Designing a minibinder against Mycobacteroides chelonae LppU

A phenylalanine on a strand of the target, with glycines just before it and acidic side chains nearby, marks the site studied here. The target is the lipoprotein LppU from Mycobacteroides chelonae, possibly a single domain of it, and the binder is a helical protein of 94 residues. All structures and binding effects described here are inferred by computation, and none has been observed experimentally.

Target sequence: MLPRQYPDPAQKASTANTAAPVGACAQLGGTTAHSTLSVVPCDSERSNVKIIQQVRHPRECVRDADQSYYHNGPDGQWTACLDYAWQTSRCLAISPGKIINVACGDPAIPNKEKPVRVFRNVNHTHDCAQGGFAHPVRLYTICTETQP

Starting binder: MSEKKKELIKERRELLDELLEEVKKNPEMYEKFKEFLNRLNKRELIKLEEVMQIAEEAKKGTILEEVGELFLEGLIDETEEVIKMFKKFIEENQ

That phenylalanine is target Phe133. In the starting model, binder Asn41, Lys42, Arg43 and Ile46 gather around it, while the binder's fifth helix lies against target Thr32, His57 and Arg59. Each mutant is compared with the parent sequence, meaning the best design up to that point. Changes always refer to the binder.

Mutant 1. N41W alters the loop before helix 3, where Asn41 rests against target Phe133 and Ala134 and hydrogen bonds to the Ala134 backbone. The change is predicted to destabilize the complex greatly. No reliable bound structure emerges. A bulky indole probably cannot reproduce the close approach of a small amide to the target's main chain. The parent stays.

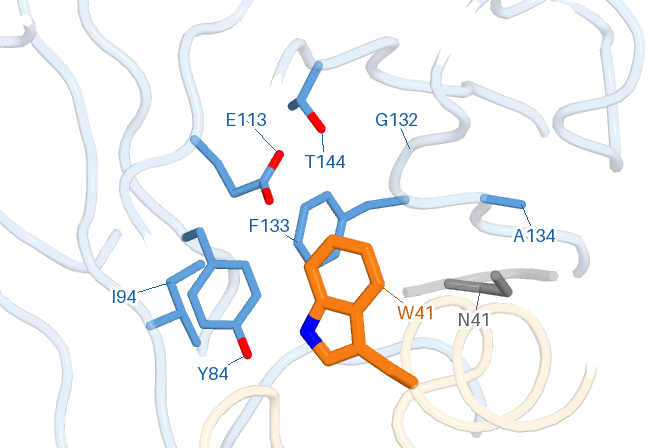
N41W overlaid on the earlier pose near target Phe133 and Ala134, with the old side chain gray, the new one orange and target residues blue. These views use one predicted model apiece and draw its polar contacts as dashes; a bond that most other predictions lack is treated as absent in the text.

Mutant 2. K42E and E50Y both fall in helix 3. Lys42 lies along target Gly131, Gly132 and Phe133, forms a salt bridge with Glu113, and hydrogen bonds to Thr144 and the Gln130 backbone; its own main chain pairs with Gly132. Glu50 touches target Pro96. Predicted affinity falls sharply. The model cannot place this binder with confidence. A carboxylate facing Glu113 is a plausible cause, although the two changes cannot be separated, and neither is kept.

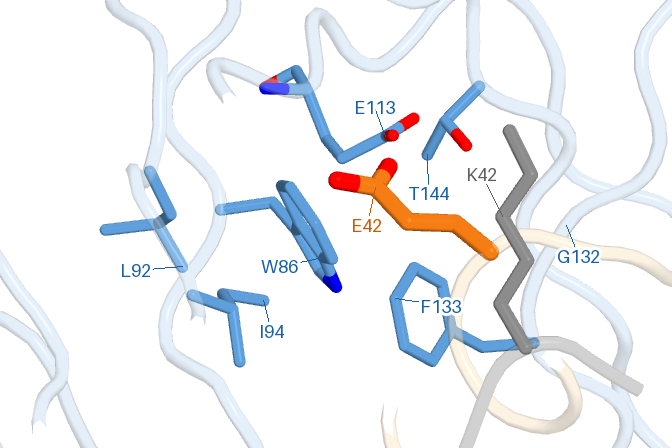
K42E overlaid on the earlier pose, among target Glu113, Gly132, Phe133 and Thr144.

Mutant 3. K42W replaces the same lysine, the partner of target Glu113, and E66L replaces a helix 4 glutamate that only grazes target Ala33. The result is a large predicted loss, and the pair is dropped. Again the binding mode is uncertain. Suspicion falls on position 42 because the lysine has so much more contact to lose, but a contribution from Leu66 is not excluded.

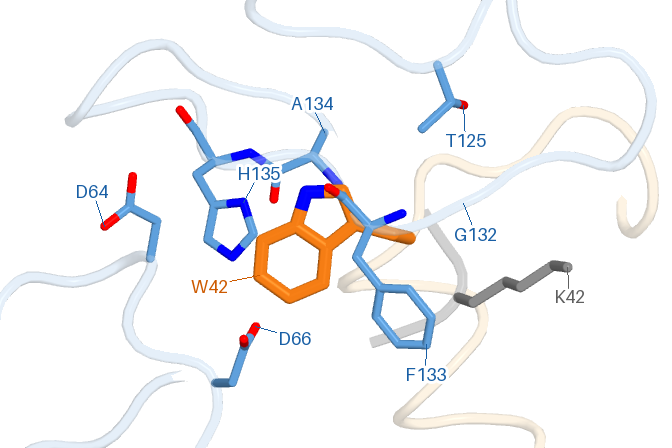
K42W overlaid on the earlier pose, with target Asp66, Gly132, Phe133 and Ala134.

Mutant 4. K42F, on its own, puts an aromatic ring where the lysine runs past the target glycines to Glu113 and Thr144. It is predicted to be severely damaging. No dependable pose is found, and this time position 42 alone is responsible. The likely reason is that a ring offers neither the positive charge nor the hydrogen bond donors that suit this spot. Lys42 is retained.

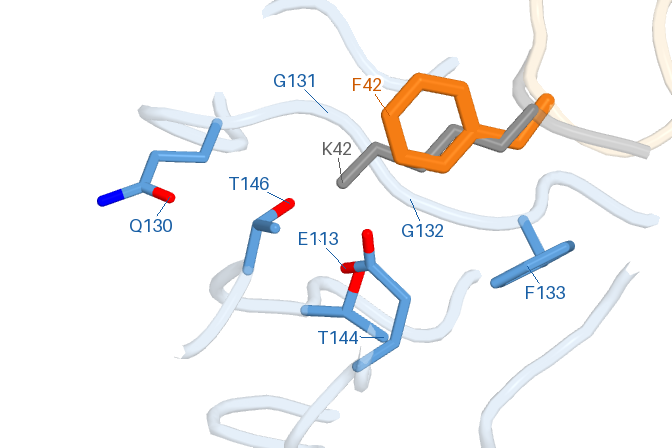
K42F beside target Glu113, Gln130, Gly132, Phe133 and Thr144.

Mutant 5. L70N changes a helix 5 leucine that leans on target His57. Predicted binding is greatly improved. The binder shifts, and Asn70 now sits against target Pro58 and Tyr70, hydrogen bonding to the tyrosine. Binder Phe71 and Leu75 reach target Leu2, and Arg43 reaches His135, while the hydrogen bonds from binder Arg39 to Thr125 and Lys47 to Gln67 disappear. The amide may fix helix 5 in a better position through a bond that leucine cannot make, so the benefit is probably spread over the rearranged interface. This mutant becomes the parent sequence.

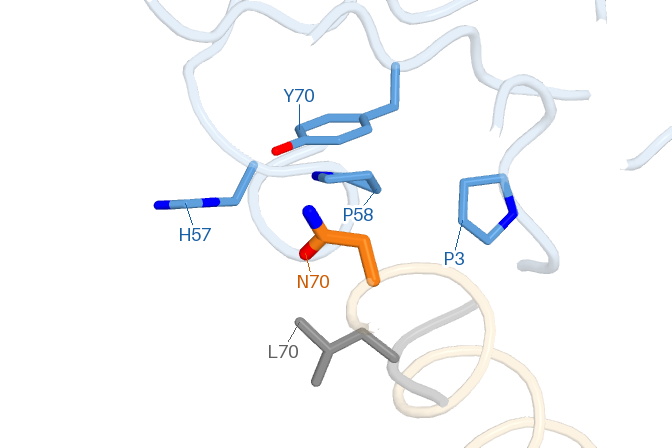
L70N with target His57, Pro58 and Tyr70.

Mutant 6. R43W targets a helix 3 arginine that forms a salt bridge with target Asp66, contacts Asp64, Phe133 and His135, and hydrogen bonds to the backbone of Asp64, Ala65 and Ala134. The change is predicted to be tolerated, with no clear advantage. Trp43 covers Asp64, Asp66 and Phe133 and hydrogen bonds to Asp66. Binder Lys42 and Lys47 pick up bonds to the target backbone, while Asn41 lets go of Ala134. A broad, flat hydrogen bond donor seems able to compensate for the missing charge. The parent keeps Arg43.

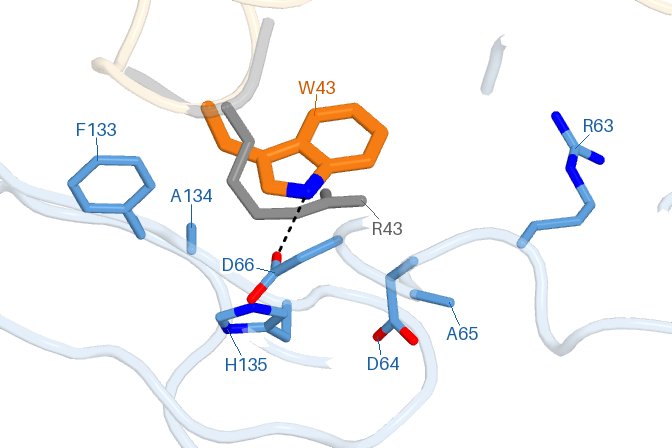
R43W near target Asp64, Asp66, Phe133 and His135.

Mutant 7. R43K exchanges that arginine, with its Asp66 salt bridge and backbone bonds, for the other strongly basic residue. Predicted affinity falls, and the change is set aside. Lys43 preserves the salt bridge and the bond to target Asp64, but loses those to Ala65 and Ala134. Binder Asn41 again releases Ala134, which cannot by itself explain the loss, since it also happens with tryptophan. Together these mutants suggest that a planar group matters more here than charge alone.

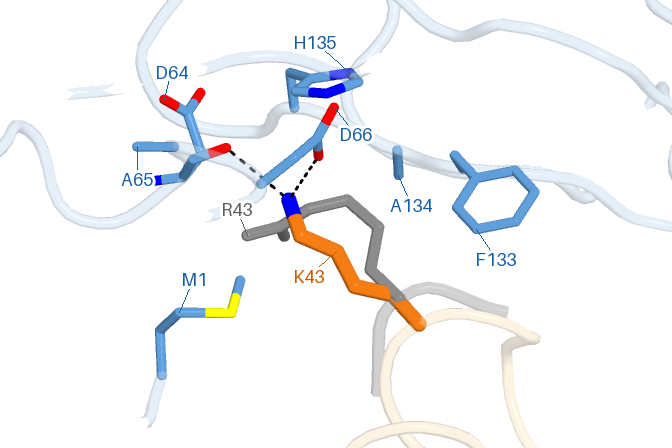
R43K near target Asp64, Ala65, Asp66 and Ala134.

Mutant 8. K42V places a short, branched side chain at the position that contacts target Glu113, Phe133 and Thr144. This is predicted to destabilize the complex badly. No convincing bound arrangement is obtained. Since a small residue fares like the aromatic ones, excess bulk is unlikely to be the whole problem; every replacement tried lacks lysine's long reach ending in a positive charge. The parent is unchanged.

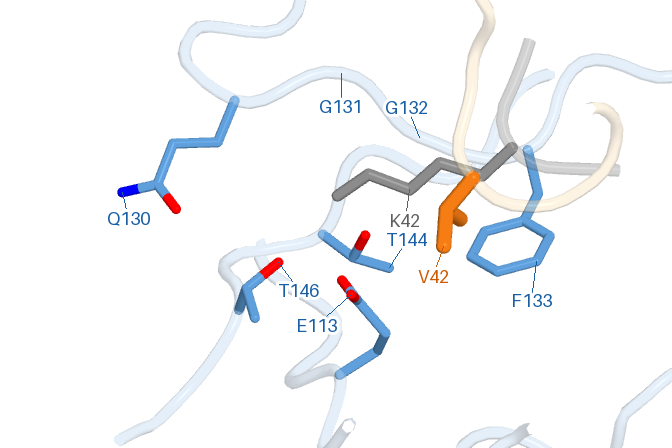
K42V overlaid on the earlier pose, with target Glu113, Gly132, Phe133 and Thr144.

Mutant 9. F71E and D77S alter helix 5, where Phe71 nestles against target Leu2, Pro3 and Thr32, and Asp77 forms a salt bridge with target Arg59. A large predicted loss follows. The binder moves: Glu71 lies by target Ala33 and His34 and hydrogen bonds to Ser35, while Ser77 touches Pro58. Binder Asn41 and Arg43 also lose bonds to the target backbone. The new contacts apparently do not repay the removal of both a nonpolar anchor and a charge pair, though the share of each is unknown. Both changes are discarded.

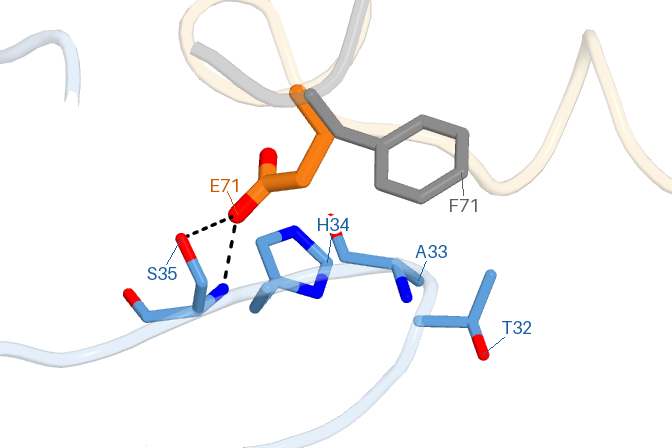
F71E with the old binder laid onto the new pose, beside target Thr32, Ala33, His34 and Ser35.

Mutant 10. L20E in helix 1 and L40E in helix 2 replace leucines that have no lasting contact with the target. The pair is predicted to be advantageous. Glu20 stays out of the interface, whereas Glu40 hydrogen bonds to target His126 and, through its main chain, to Thr125. Binder Arg39 regains its bond to Thr125, although Arg43 gives up its bonds to Asp64 and Ala65. Better engagement of this polar target loop may explain the result, but neither change is tested alone. Both enter the parent sequence.

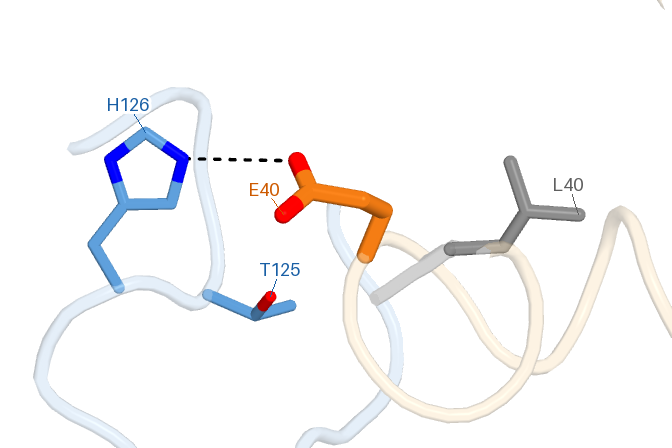
L40E next to target Thr125 and His126.

Mutant 11. D17N neutralizes a helix 1 aspartate that makes no persistent contact with the target. Predicted binding is essentially unchanged. Asn17 makes none either, so charge at this position seems to matter little. The change is not carried forward.

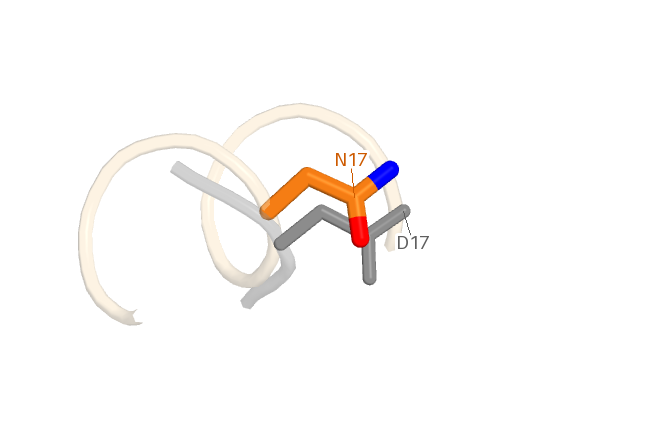
D17N, with no target residue close enough to be drawn.

Mutant 12. E66P introduces proline into helix 4, at a glutamate that now just brushes target His34. Predicted affinity holds about level. Pro66 makes only glancing contact with target Tyr6, Pro7 and Asp8. Proline often disturbs helices, but this position is apparently peripheral enough to accept it. The parent retains Glu66.

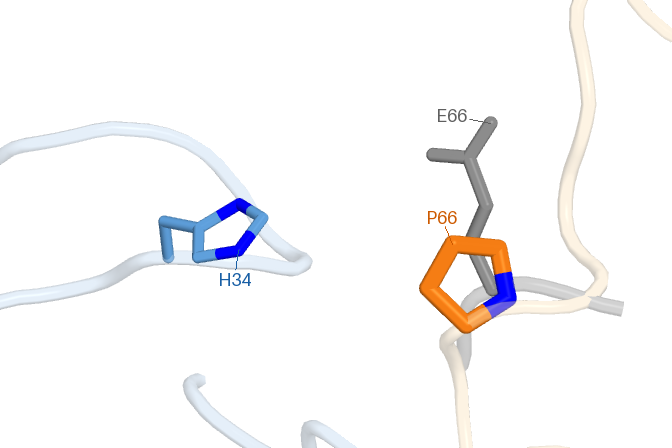
E66P near target His34.

Mutant 13. M29L changes a helix 2 methionine that does not steadily touch the target. It is predicted to stabilize the complex. Leu29 also stays clear of the target, so interface contacts do not explain the result. Leucine might improve the binder's own helical packing, but that is conjecture. Leu29 joins the parent sequence.

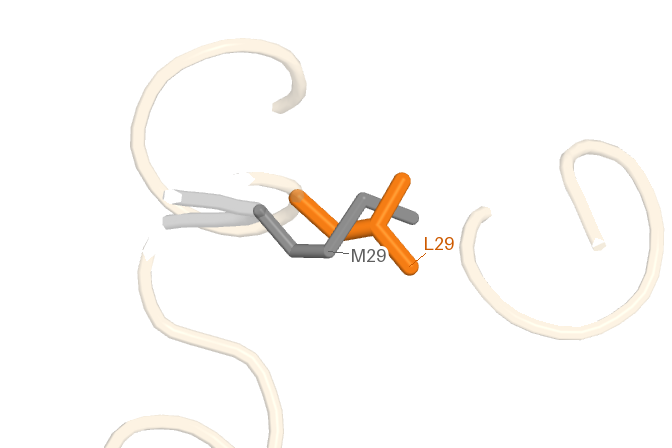
M29L, with no target residue near enough to appear.

Mutant 14. F71D, as a single change, replaces the helix 5 ring that lies on target Leu2 and Thr32. Predicted binding is reduced. Asp71 contacts target Tyr70 instead, and binder Asn70 and Glu49 lose touch with Pro58 and Pro96, respectively. Added contacts from binder Arg43 to Asp64 and Ile46 to Tyr84 do not make up the difference. As in mutant 9, an acid seems a poor substitute for a ring on this largely nonpolar patch. Phe71 remains.

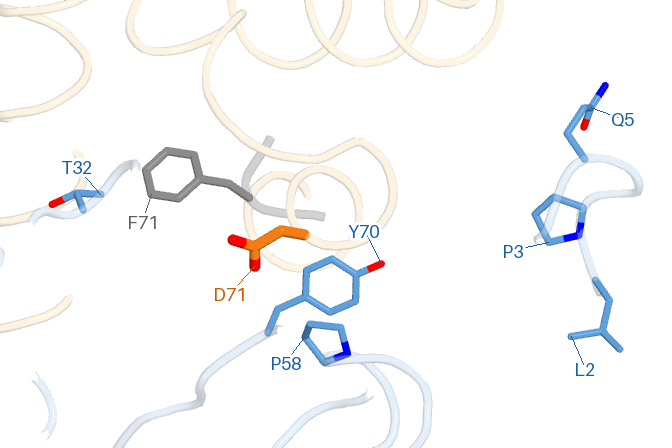
F71D among target Leu2, Pro3, Thr32 and Tyr70.

Mutant 15. E78Q removes the charge from a helix 5 glutamate that lies against target Met1 and Leu2 and hydrogen bonds to the Met1 backbone. There is neither a clear predicted gain nor a loss. Gln78 keeps these contacts and adds a bond to the Leu2 backbone. Length and hydrogen bonding, which both residues offer, probably count for more than charge. The parent stays as it is.

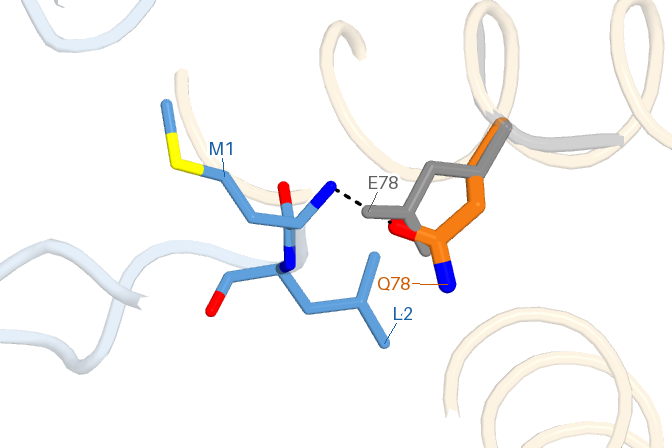
E78Q against target Met1 and Leu2.

Mutant 16. N41Y and E78L replace residues that hydrogen bond to the target's main chain, Asn41 at Ala134 and Glu78 at Met1. The combination is predicted to be very damaging. Tyr41 finds no stable contact, and Leu78 touches only target Leu2. Binder Arg39 loses its bonds to Thr125 and Cys128, and Lys42 loses its main-chain pairing with Gly132, although Arg43 gains a bond to His135. An aromatic residue at 41 may pry this region away, consistent with mutant 1, but Leu78 could also contribute. Neither change is kept.

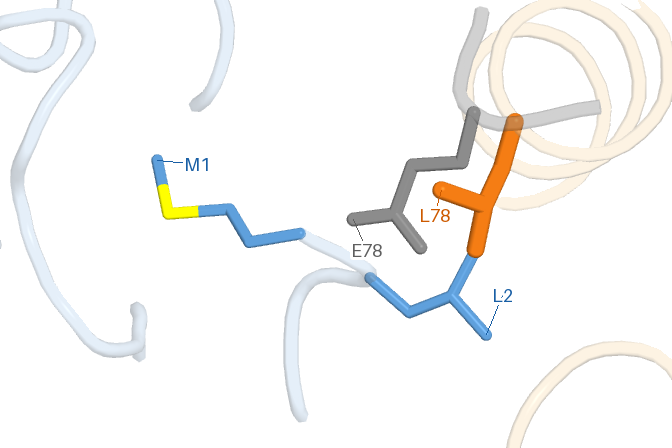
E78L beside target Met1 and Leu2.

The best design overall is mutant 13, which carries L20E, M29L, L40E and L70N. Its interface is modelled with confidence, and its predicted binding is much better than that of the starting binder.

Final binder: MSEKKKELIKERRELLDELEEEVKKNPELYEKFKEFLNRENKRELIKLEEVMQIAEEAKKGTILEEVGENFLEGLIDETEEVIKMFKKFIEENQ

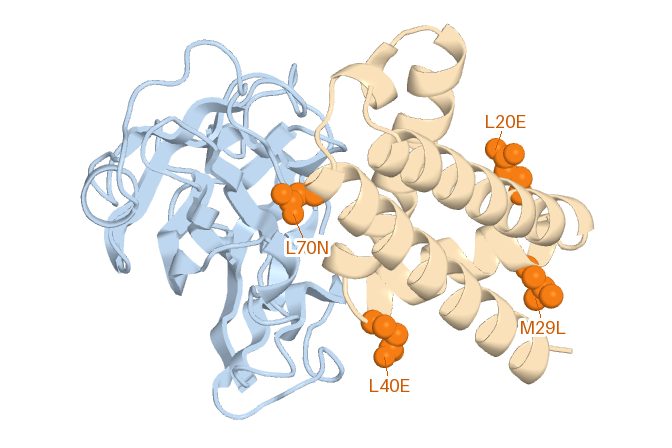
The whole final complex, with the target pale blue, the binder pale orange and side chains that differ from the start shown as orange spheres.

For this target, the predictions favor a compact set of binder residues around target Phe133. Position 42 is best left as lysine, reaching past the glycines to Glu113, Thr144 and Thr146. Position 41 suits a small amide that bonds to the Ala134 backbone. Position 43 prefers a broad, planar donor facing Asp66, with arginine and tryptophan about equal and lysine less suitable. Binder Ile46 adds nonpolar contact with target Ile94 and Phe133, though it is never varied. Arg39 and Glu40 hold the target loop at Thr125, with the benefit of Glu40 seen only together with Glu20.

Along helix 5, the predictions favor asparagine at 70 against target Pro58 and Tyr70, phenylalanine at 71 on Leu2 and Thr32, and glutamate or glutamine at 78 beside Met1. Binder Glu73 and Asp77 pair with target Arg59, although their separate value is untested. Away from the interface, leucine is preferred to methionine at 29. The changes to avoid are aromatic residues at 41, loss of the lysine at 42, and acidic residues at 71.